# Substitutions in an antibody Fv against a Streptomyces DUF3303 protein

The target is a DUF3303 domain-containing protein from an unclassified Streptomyces.

Target sequence: MRTLMTVQIDSAAGSRAVESGAMQQTLEHLVQQIEPEAAFFSPVDGLRTAFFLFDLKDPSDLPRLVEPAFRDFNARVHLTPAMNLDDLRAGMQKLGKA

Starting Fv, with heavy (HC) and light (LC) chains each numbered sequentially: VH: QVQLVQSGAEVKKPGASVKVSCKASGYIAHLYKMHWVRQAPGQGLEYMGWIIASSGRTNYAQKFQGRVTMTRDTSISTVYMEVRRLRSDDTAVYYCATIGRTGSVWGQGTLVTVSS VL: DIVMTQSPSSLSASVGDRVTITCRASQNIDDYLHWYQHEPGKAPKLLIYAADNLKGGVTSRFSGSGSGTDFTLTISTLQPEDFATYYCLQRYSDIFTFGGGTKVDIK

Computed backbone of the complex, before any changes:
Amino acid sequence: MRTLMTVQIDSAAGSRAVESGAMQQTLEHLVQQIEPEAAFFSPVDGLRTAFFLFDLKDPSDLPRLVEPAFRDFNARVHLTPAMNLDDLRAGMQKLGKA
Amino acid sequence: QVQLVQSGAEVKKPGASVKVSCKASGYIAHLYKMHWVRQAPGQGLEYMGWIIASSGRTNYAQKFQGRVTMTRDTSISTVYMEVRRLRSDDTAVYYCATIGRTGSVWGQGTLVTVSS
Amino acid sequence: DIVMTQSPSSLSASVGDRVTITCRASQNIDDYLHWYQHEPGKAPKLLIYAADNLKGGVTSRFSGSGSGTDFTLTISTLQPEDFATYYCLQRYSDIFTFGGGTKVDIK
Repeated sequence: MRTLMTVQIDSAAGSRAVESGAMQQTLEHLVQQIEPEAAFFSPVDGLRTAFFLFDLKDPSDLPRLVEPAFRDFNARVHLTPAMNLDDLRAGMQKLGKA
Repeated sequence: QVQLVQSGAEVKKPGASVKVSCKASGYIAHLYKMHWVRQAPGQGLEYMGWIIASSGRTNYAQKFQGRVTMTRDTSISTVYMEVRRLRSDDTAVYYCATIGRTGSVWGQGTLVTVSS
Repeated sequence: DIVMTQSPSSLSASVGDRVTITCRASQNIDDYLHWYQHEPGKAPKLLIYAADNLKGGVTSRFSGSGSGTDFTLTISTLQPEDFATYYCLQRYSDIFTFGGGTKVDIK
């Protein structure tokens, strides 16, 4: 299922990670585990924030996917189903049949 | 999100080395594994190994260990794949690629010809 | 390395035929299998990801099935543009492995 993960990095943990070089190491690990189809970075609410669009196969994968963010970034993690334009088009067709 | 552009075709003699470049565009491309794959004439696709540009970490398929070296230059968003002690059976098209769960992005391929 | 045994190595078929290609992994690889279409002079094109998911923009004539060790690519109604070589790729181990390929030729 196409899923959007938002990782809001704790300000203090993020600053320590930038200083130590751990920011890049943890982001690399997250990318390797998540295998996102798209990723973006922007400050949100004053916090360094990563966005990963990916395919969540099974809820039991979540501990493996999110733990590095909790451990290394003391992050808030949000997960939500997401649609690209093709998904939305297909959903609108289904809605018309219901 | 990622585009991959490879260096041009090369002709080499047996015993020489070749270094193929792969330039990646995209903000996060340096965090992905960059895979290298080749295809010799009349043969199937053959996996060679990967590099992560951000850390310089590599892993090579057993067949290529000791002859292949992958490196990077993060200042120009480029990875390199070098094959040493070239033989005629190293003649192939060499590809760099990102290969994820839901998609892959491939370079255009680089023909390396090894002839005497 | 995980060995991918792909069969047949080649086949001849007519436009309109149903084509079935198989890959067998030397160990359980869950659904970590991609199917590629490859034409000489072009980069490989992803058709099916994670065993049975049709890649966006790929015609629905292609379908994939299987998990674990046995995987199948099916072309329901072969078209002229489908004459190519097909490869499976396992992504389960740190070092990936392609199957030997299946060349689909016109009869």

All structures and binding outcomes here are computed predictions, and none has been measured.

## 1. HC S54N

Under HC S54N, predicted binding is far worse than for the starting design, our first reference. The serine in CDR-H2 hydrogen-bonds to Q24 and E28 on the target helix. Asparagine is also polar but larger, and may not fit this particular arrangement. The mutant has no reliable pose to check that against, and is dropped.

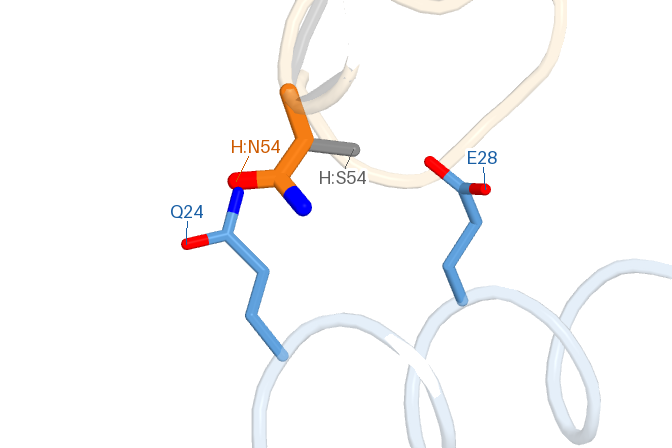
HC S54N beside target Q24 and E28, with the old side chain gray, the new one orange and target residues blue. Dashes in these pictures mark polar contacts in a single prediction; the text goes by what most predictions agree on, which may be fewer bonds.

## 2. HC R57K + LC R91N

Once HC R57K + LC R91N is introduced, the Fv is predicted to be a much weaker binder. In the reference, HC R57 forms a salt bridge with target E28, and LC R91 with target E35. Lysine keeps the charge with less reach, while asparagine removes it. Either could be responsible, and no convincing complex emerges. Both arginines stay.

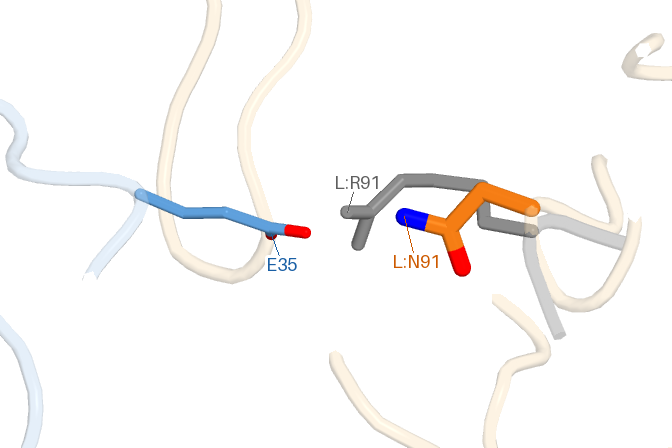
LC R91N near target E35.

## 3. HC Y27N + HC G103I

Following HC Y27N + HC G103I, the Fv is expected to bind more tightly. The pose shifts, and HC 27 in CDR-H1 trades packing against target F41 for contact with A38 and a hydrogen bond to the A39 backbone. A small polar group plausibly suits that strand's exposed backbone.

In CDR-H3, where glycine had no stable contact, HC I103 packs against target E35 and hydrogen-bonds to it through the backbone. Some packing is lost elsewhere, and HC R101 approaches the like-charged target R64. The pair becomes the reference, with the credit undivided.

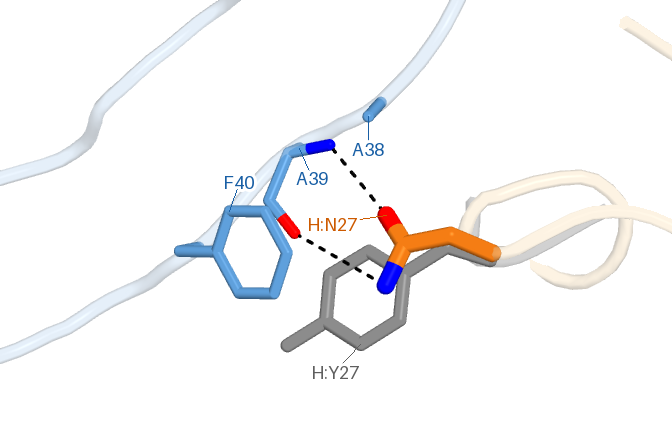
HC Y27N beside target A38, A39 and F40.

## 4. HC I28R

Under HC I28R, modelled binding is far worse. This CDR-H1 isoleucine rests against target P36, A38 and A39. A long, charged arginine is probably a poor match for that nonpolar patch, though the mutant cannot be placed with confidence. Isoleucine stays.

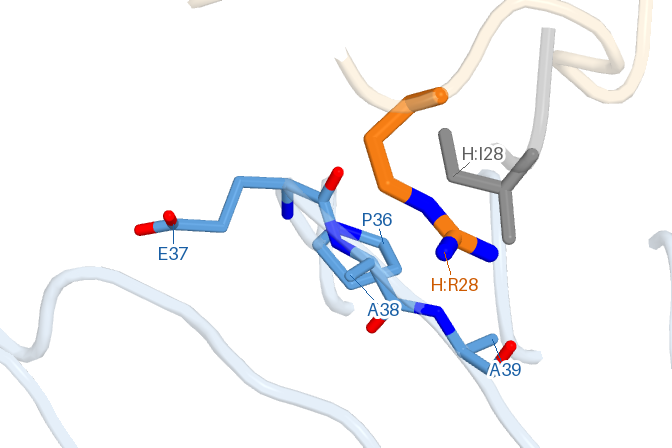
HC I28R near target P36, E37, A38 and A39.

## 5. HC M34I + HC S54N

Once HC M34I + HC S54N is introduced, the Fv becomes a tighter binder in the prediction. HC N54 keeps the hydrogen bond to target E28 and loses the one to Q24, while neighbouring HC S55 gains a backbone hydrogen bond to E28. HC 34 has no lasting target contact before or after.

S54N fared badly alone in mutant 1, so context matters. Either the shifted pose or an indirect effect of M34I may make room for it. Both substitutions enter the reference.

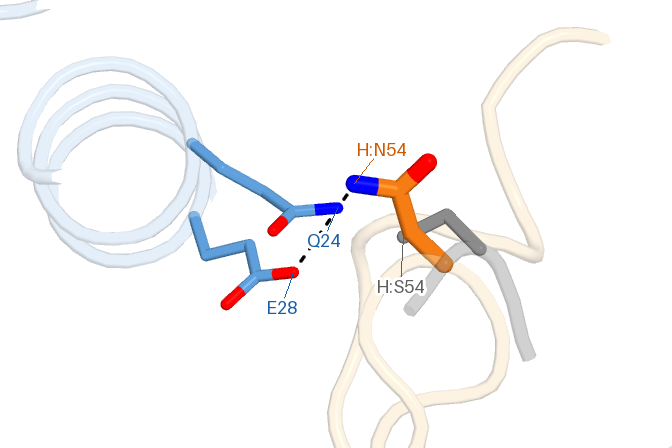
HC S54N beside target Q24 and E28.

## 6. HC L31V

Following HC L31V, the Fv is predicted to bind far less tightly. The CDR-H1 leucine packs against target V31, and its backbone hydrogen-bonds to Q32. Valine is shorter and branches next to the backbone, so it may fall short of the helix or disturb the loop. No dependable pose results, and leucine stays.

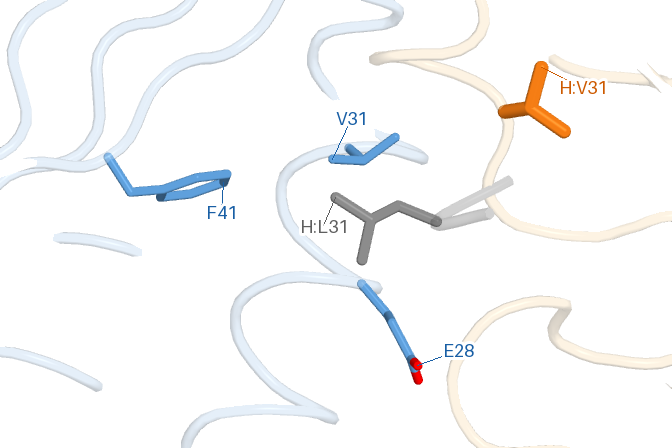
HC L31V near target E28, V31 and F41.

## 7. HC Y32R + HC T58I

Under HC Y32R + HC T58I, computed binding is worse. The CDR-H1 tyrosine packs against target V31 and E35 and hydrogen-bonds to the P36 backbone. Arginine retains only the hydrogen bond. HC 58 in CDR-H2 has no steady contact either way. The lost packing might matter in this pose, or T58I might act indirectly. Neither is kept.

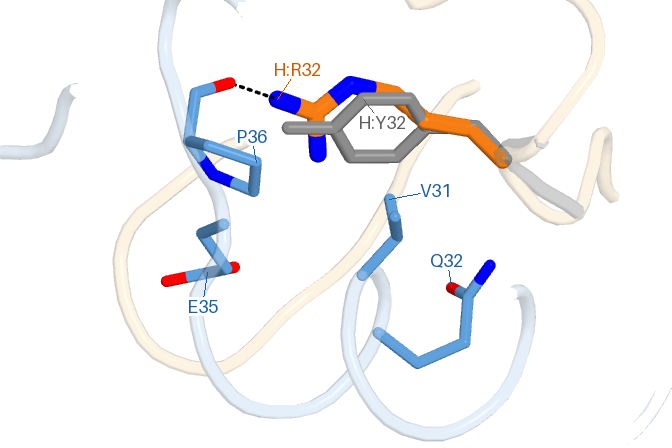
HC Y32R among target V31, Q32, E35 and P36.

## 8. HC N27S + HC T102N

Once HC N27S + HC T102N is introduced, the Fv is expected to be a tighter binder. HC S27 preserves the hydrogen bond to the target A39 backbone. HC 102 in CDR-H3 gives up target E35 and K57, and its new amide hydrogen-bonds to E37.

The pose shifts too. HC H30 gains a hydrogen bond to target Q24, HC L31 adds packing on L27 and E28, and HC R101 leaves the like-charged R64. These gains may outweigh the loss of HC Y32's packing and HC I103's backbone bond at target E35. The pair is the new reference.

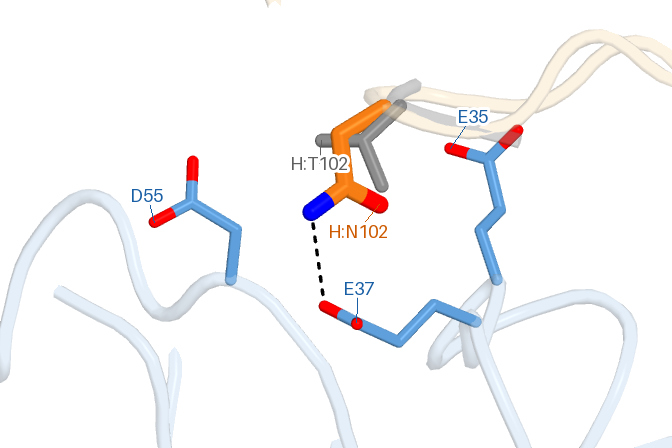
HC T102N near target E35, E37 and D55.

## 9. HC N54T + HC I99Y

Following HC N54T + HC I99Y, the Fv is modelled as binding far less tightly. HC N54 hydrogen-bonds to target E28, while HC I99 in CDR-H3 only grazes E35. Branched threonine could upset the former contact, or bulky tyrosine could crowd the loop. Without a trustworthy pose the cause stays open, and the reference stands.

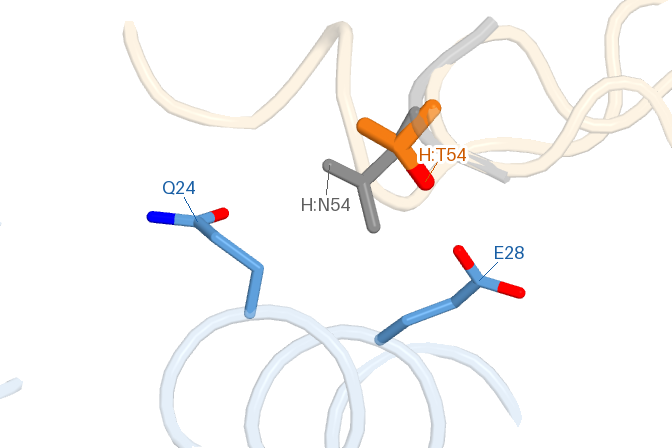
HC N54T beside target Q24 and E28.

## 10. HC N54S + HC G100V

Under HC N54S + HC G100V, predicted binding is far worse. Locally things look fine: serine still hydrogen-bonds to target E28 and adds packing on Q24, and valine packs against E35, which glycine only brushed.

Elsewhere, HC H30, L31 and I52 lose their contacts with target Q24, L27 and Q32, respectively. Since serine served in earlier references, I suspect CDR-H3 needs its glycine, but this pair cannot prove it. Both are dropped.

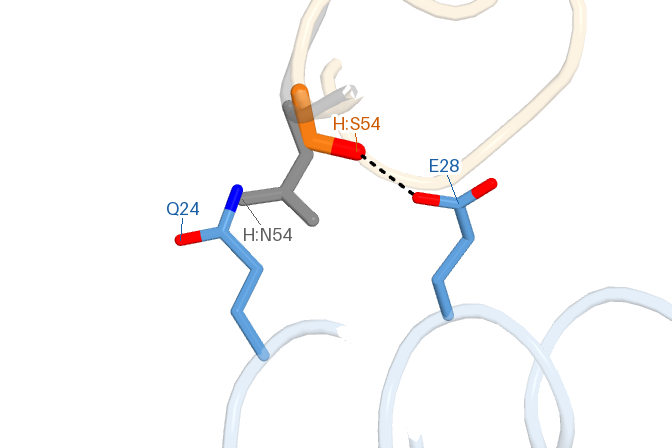
HC N54S beside target Q24 and E28.

## 11. LC D31E + LC Y49V

Once LC D31E + LC Y49V is introduced, the Fv is computed to be a weaker binder. LC D31 in CDR-L1 forms a salt bridge with target K57, which glutamate fails to keep despite its equal charge. Framework residue LC 49 loses its slight contact with target D55.

The pose shifts, bringing CDR-H1 new contacts at target E35 and P36 but costing those at Q24, L27 and the A39 backbone. That looks like a poor trade, and the reference is unchanged.

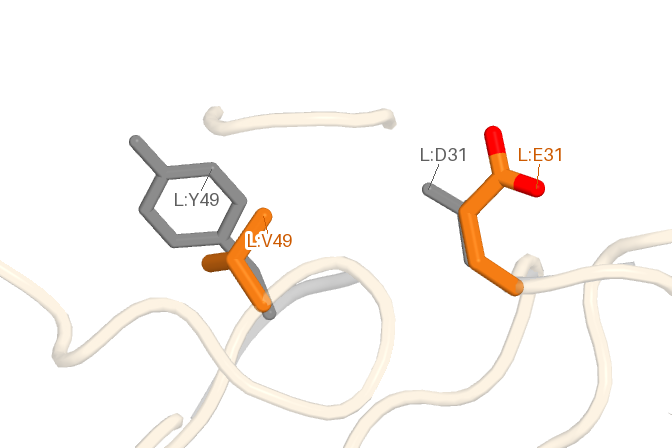
LC D31E + LC Y49V, with no target residue close enough to be drawn.

## 12. HC R101A + HC N102K

Following HC R101A + HC N102K, the Fv is expected to bind far less tightly. HC R101 packs against target E35, D55 and K57 and forms a salt bridge with D55, all of which alanine loses. HC K102 gives up the hydrogen bond to target E37 and forms no replacement salt bridge.

Both residues now make backbone hydrogen bonds to target E35, and the shifted pose again loses the Q24, L27 and A39 contacts. Positive charge apparently needs the right placement. Neither substitution is kept.

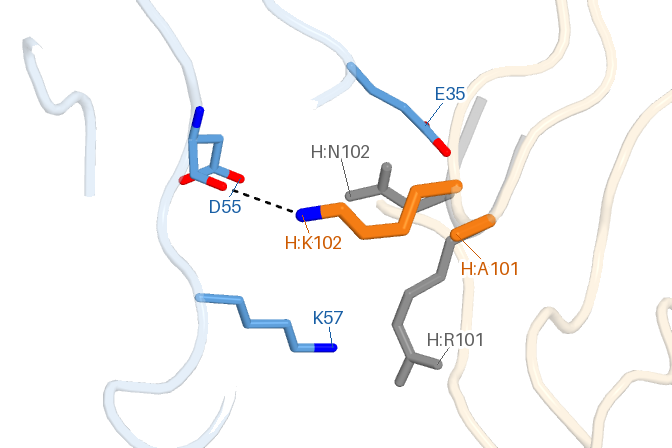
HC R101A + HC N102K near target E35, D55 and K57.

## 13. HC Y32R

Under HC Y32R, predicted binding is better. Tyrosine's packing against target V31 and P36 gives way to a hydrogen bond from arginine to the P36 backbone.

In mutant 7, tyrosine already made that bond and also packed against target E35, so arginine had less to offer. That difference, or the absence of T58I here, may explain the reversal. This mutant becomes the reference.

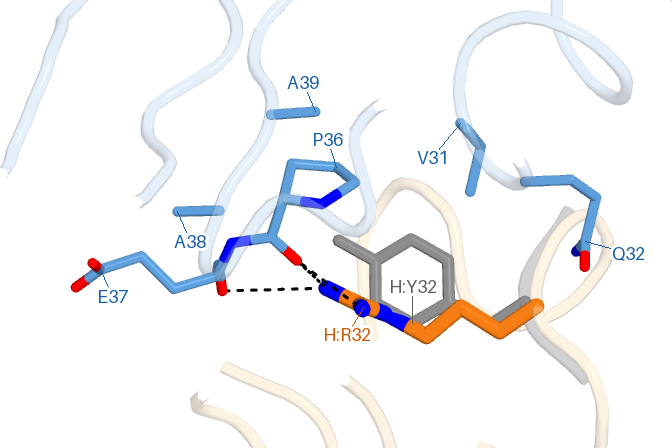
HC Y32R near target V31, Q32 and P36 through A39.

## 14. HC K33L + HC N54R

Once HC K33L + HC N54R is introduced, the Fv becomes a much weaker binder in the model. HC K33 in CDR-H1 lies against target Q32, and HC N54 hydrogen-bonds to E28. Leucine removes a charge beside a polar residue. Arginine could pair with E28 but may be too large, with HC R57 already there. No credible pose distinguishes these explanations, and both are dropped.

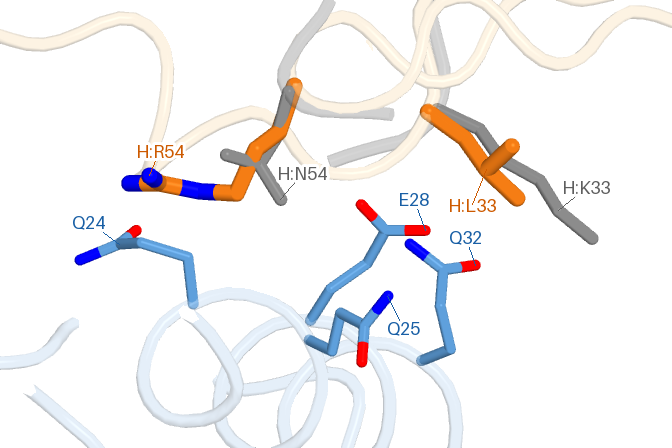
HC K33L + HC N54R near target Q24, Q25, E28 and Q32.

## 15. HC N54T + HC R101N

Following HC N54T + HC R101N, the Fv is predicted to bind far less tightly. Threonine replaces a hydrogen-bond partner of target E28, and neutral asparagine cannot reproduce arginine's salt bridge with target D55. The pose is unresolved, and each position has also changed in another poor pair, so neither can take sole blame. The reference stands.

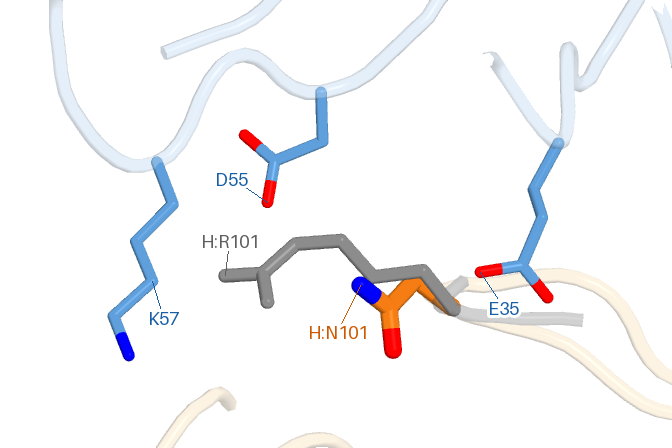
HC R101N near target E35, D55 and K57.

## The best design and what this target wants

Mutant 13 is the best overall, with a confidently modelled interface and far better predicted binding than the start. It carries HC Y27S + Y32R + M34I + S54N + T102N + G103I and an unchanged LC.

Final sequence: VH: QVQLVQSGAEVKKPGASVKVSCKASGSIAHLRKIHWVRQAPGQGLEYMGWIIANSGRTNYAQKFQGRVTMTRDTSISTVYMEVRRLRSDDTAVYYCATIGRNISVWGQGTLVTVSS VL: DIVMTQSPSSLSASVGDRVTITCRASQNIDDYLHWYQHEPGKAPKLLIYAADNLKGGVTSRFSGSGSGTDFTLTISTLQPEDFATYYCLQRYSDIFTFGGGTKVDIK

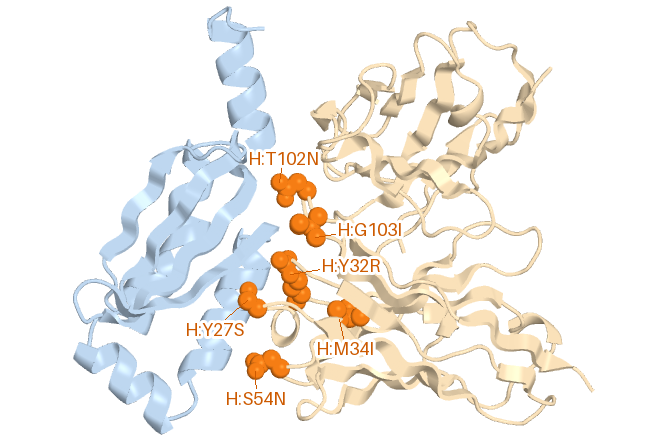
The whole final complex, with the target pale blue, the binder pale orange and side chains that differ from the start as orange spheres.

The predictions favor a hydrophobic core from CDR-H1, with HC I28 on target V31, A39 and F41, and leucine at HC 31 against the helix. Around it, they favor hydrogen-bonding side chains: a small one at HC 27 for the target A39 backbone, histidine at HC 30 for Q24, arginine at HC 32 for the P36 backbone, and asparagine at HC 102 for E37. Target E28 takes small polar partners at HC 54 and 55. The preferences at HC 32 and 54 depend on the surrounding design.

They also favor keeping four salt bridges: HC R57 to target E28, HC R101 to D55, LC R91 to E35 and LC D31 to K57. Evidence for these comes from paired substitutions, so their individual worth is uncertain.

The clearest things to avoid are arginine at HC 28 and valine at HC 31. More tentatively, the predictions disfavor bulk at HC 99 and 100, threonine or arginine at HC 54, and replacing a salt-bridge residue, even with one of the same charge.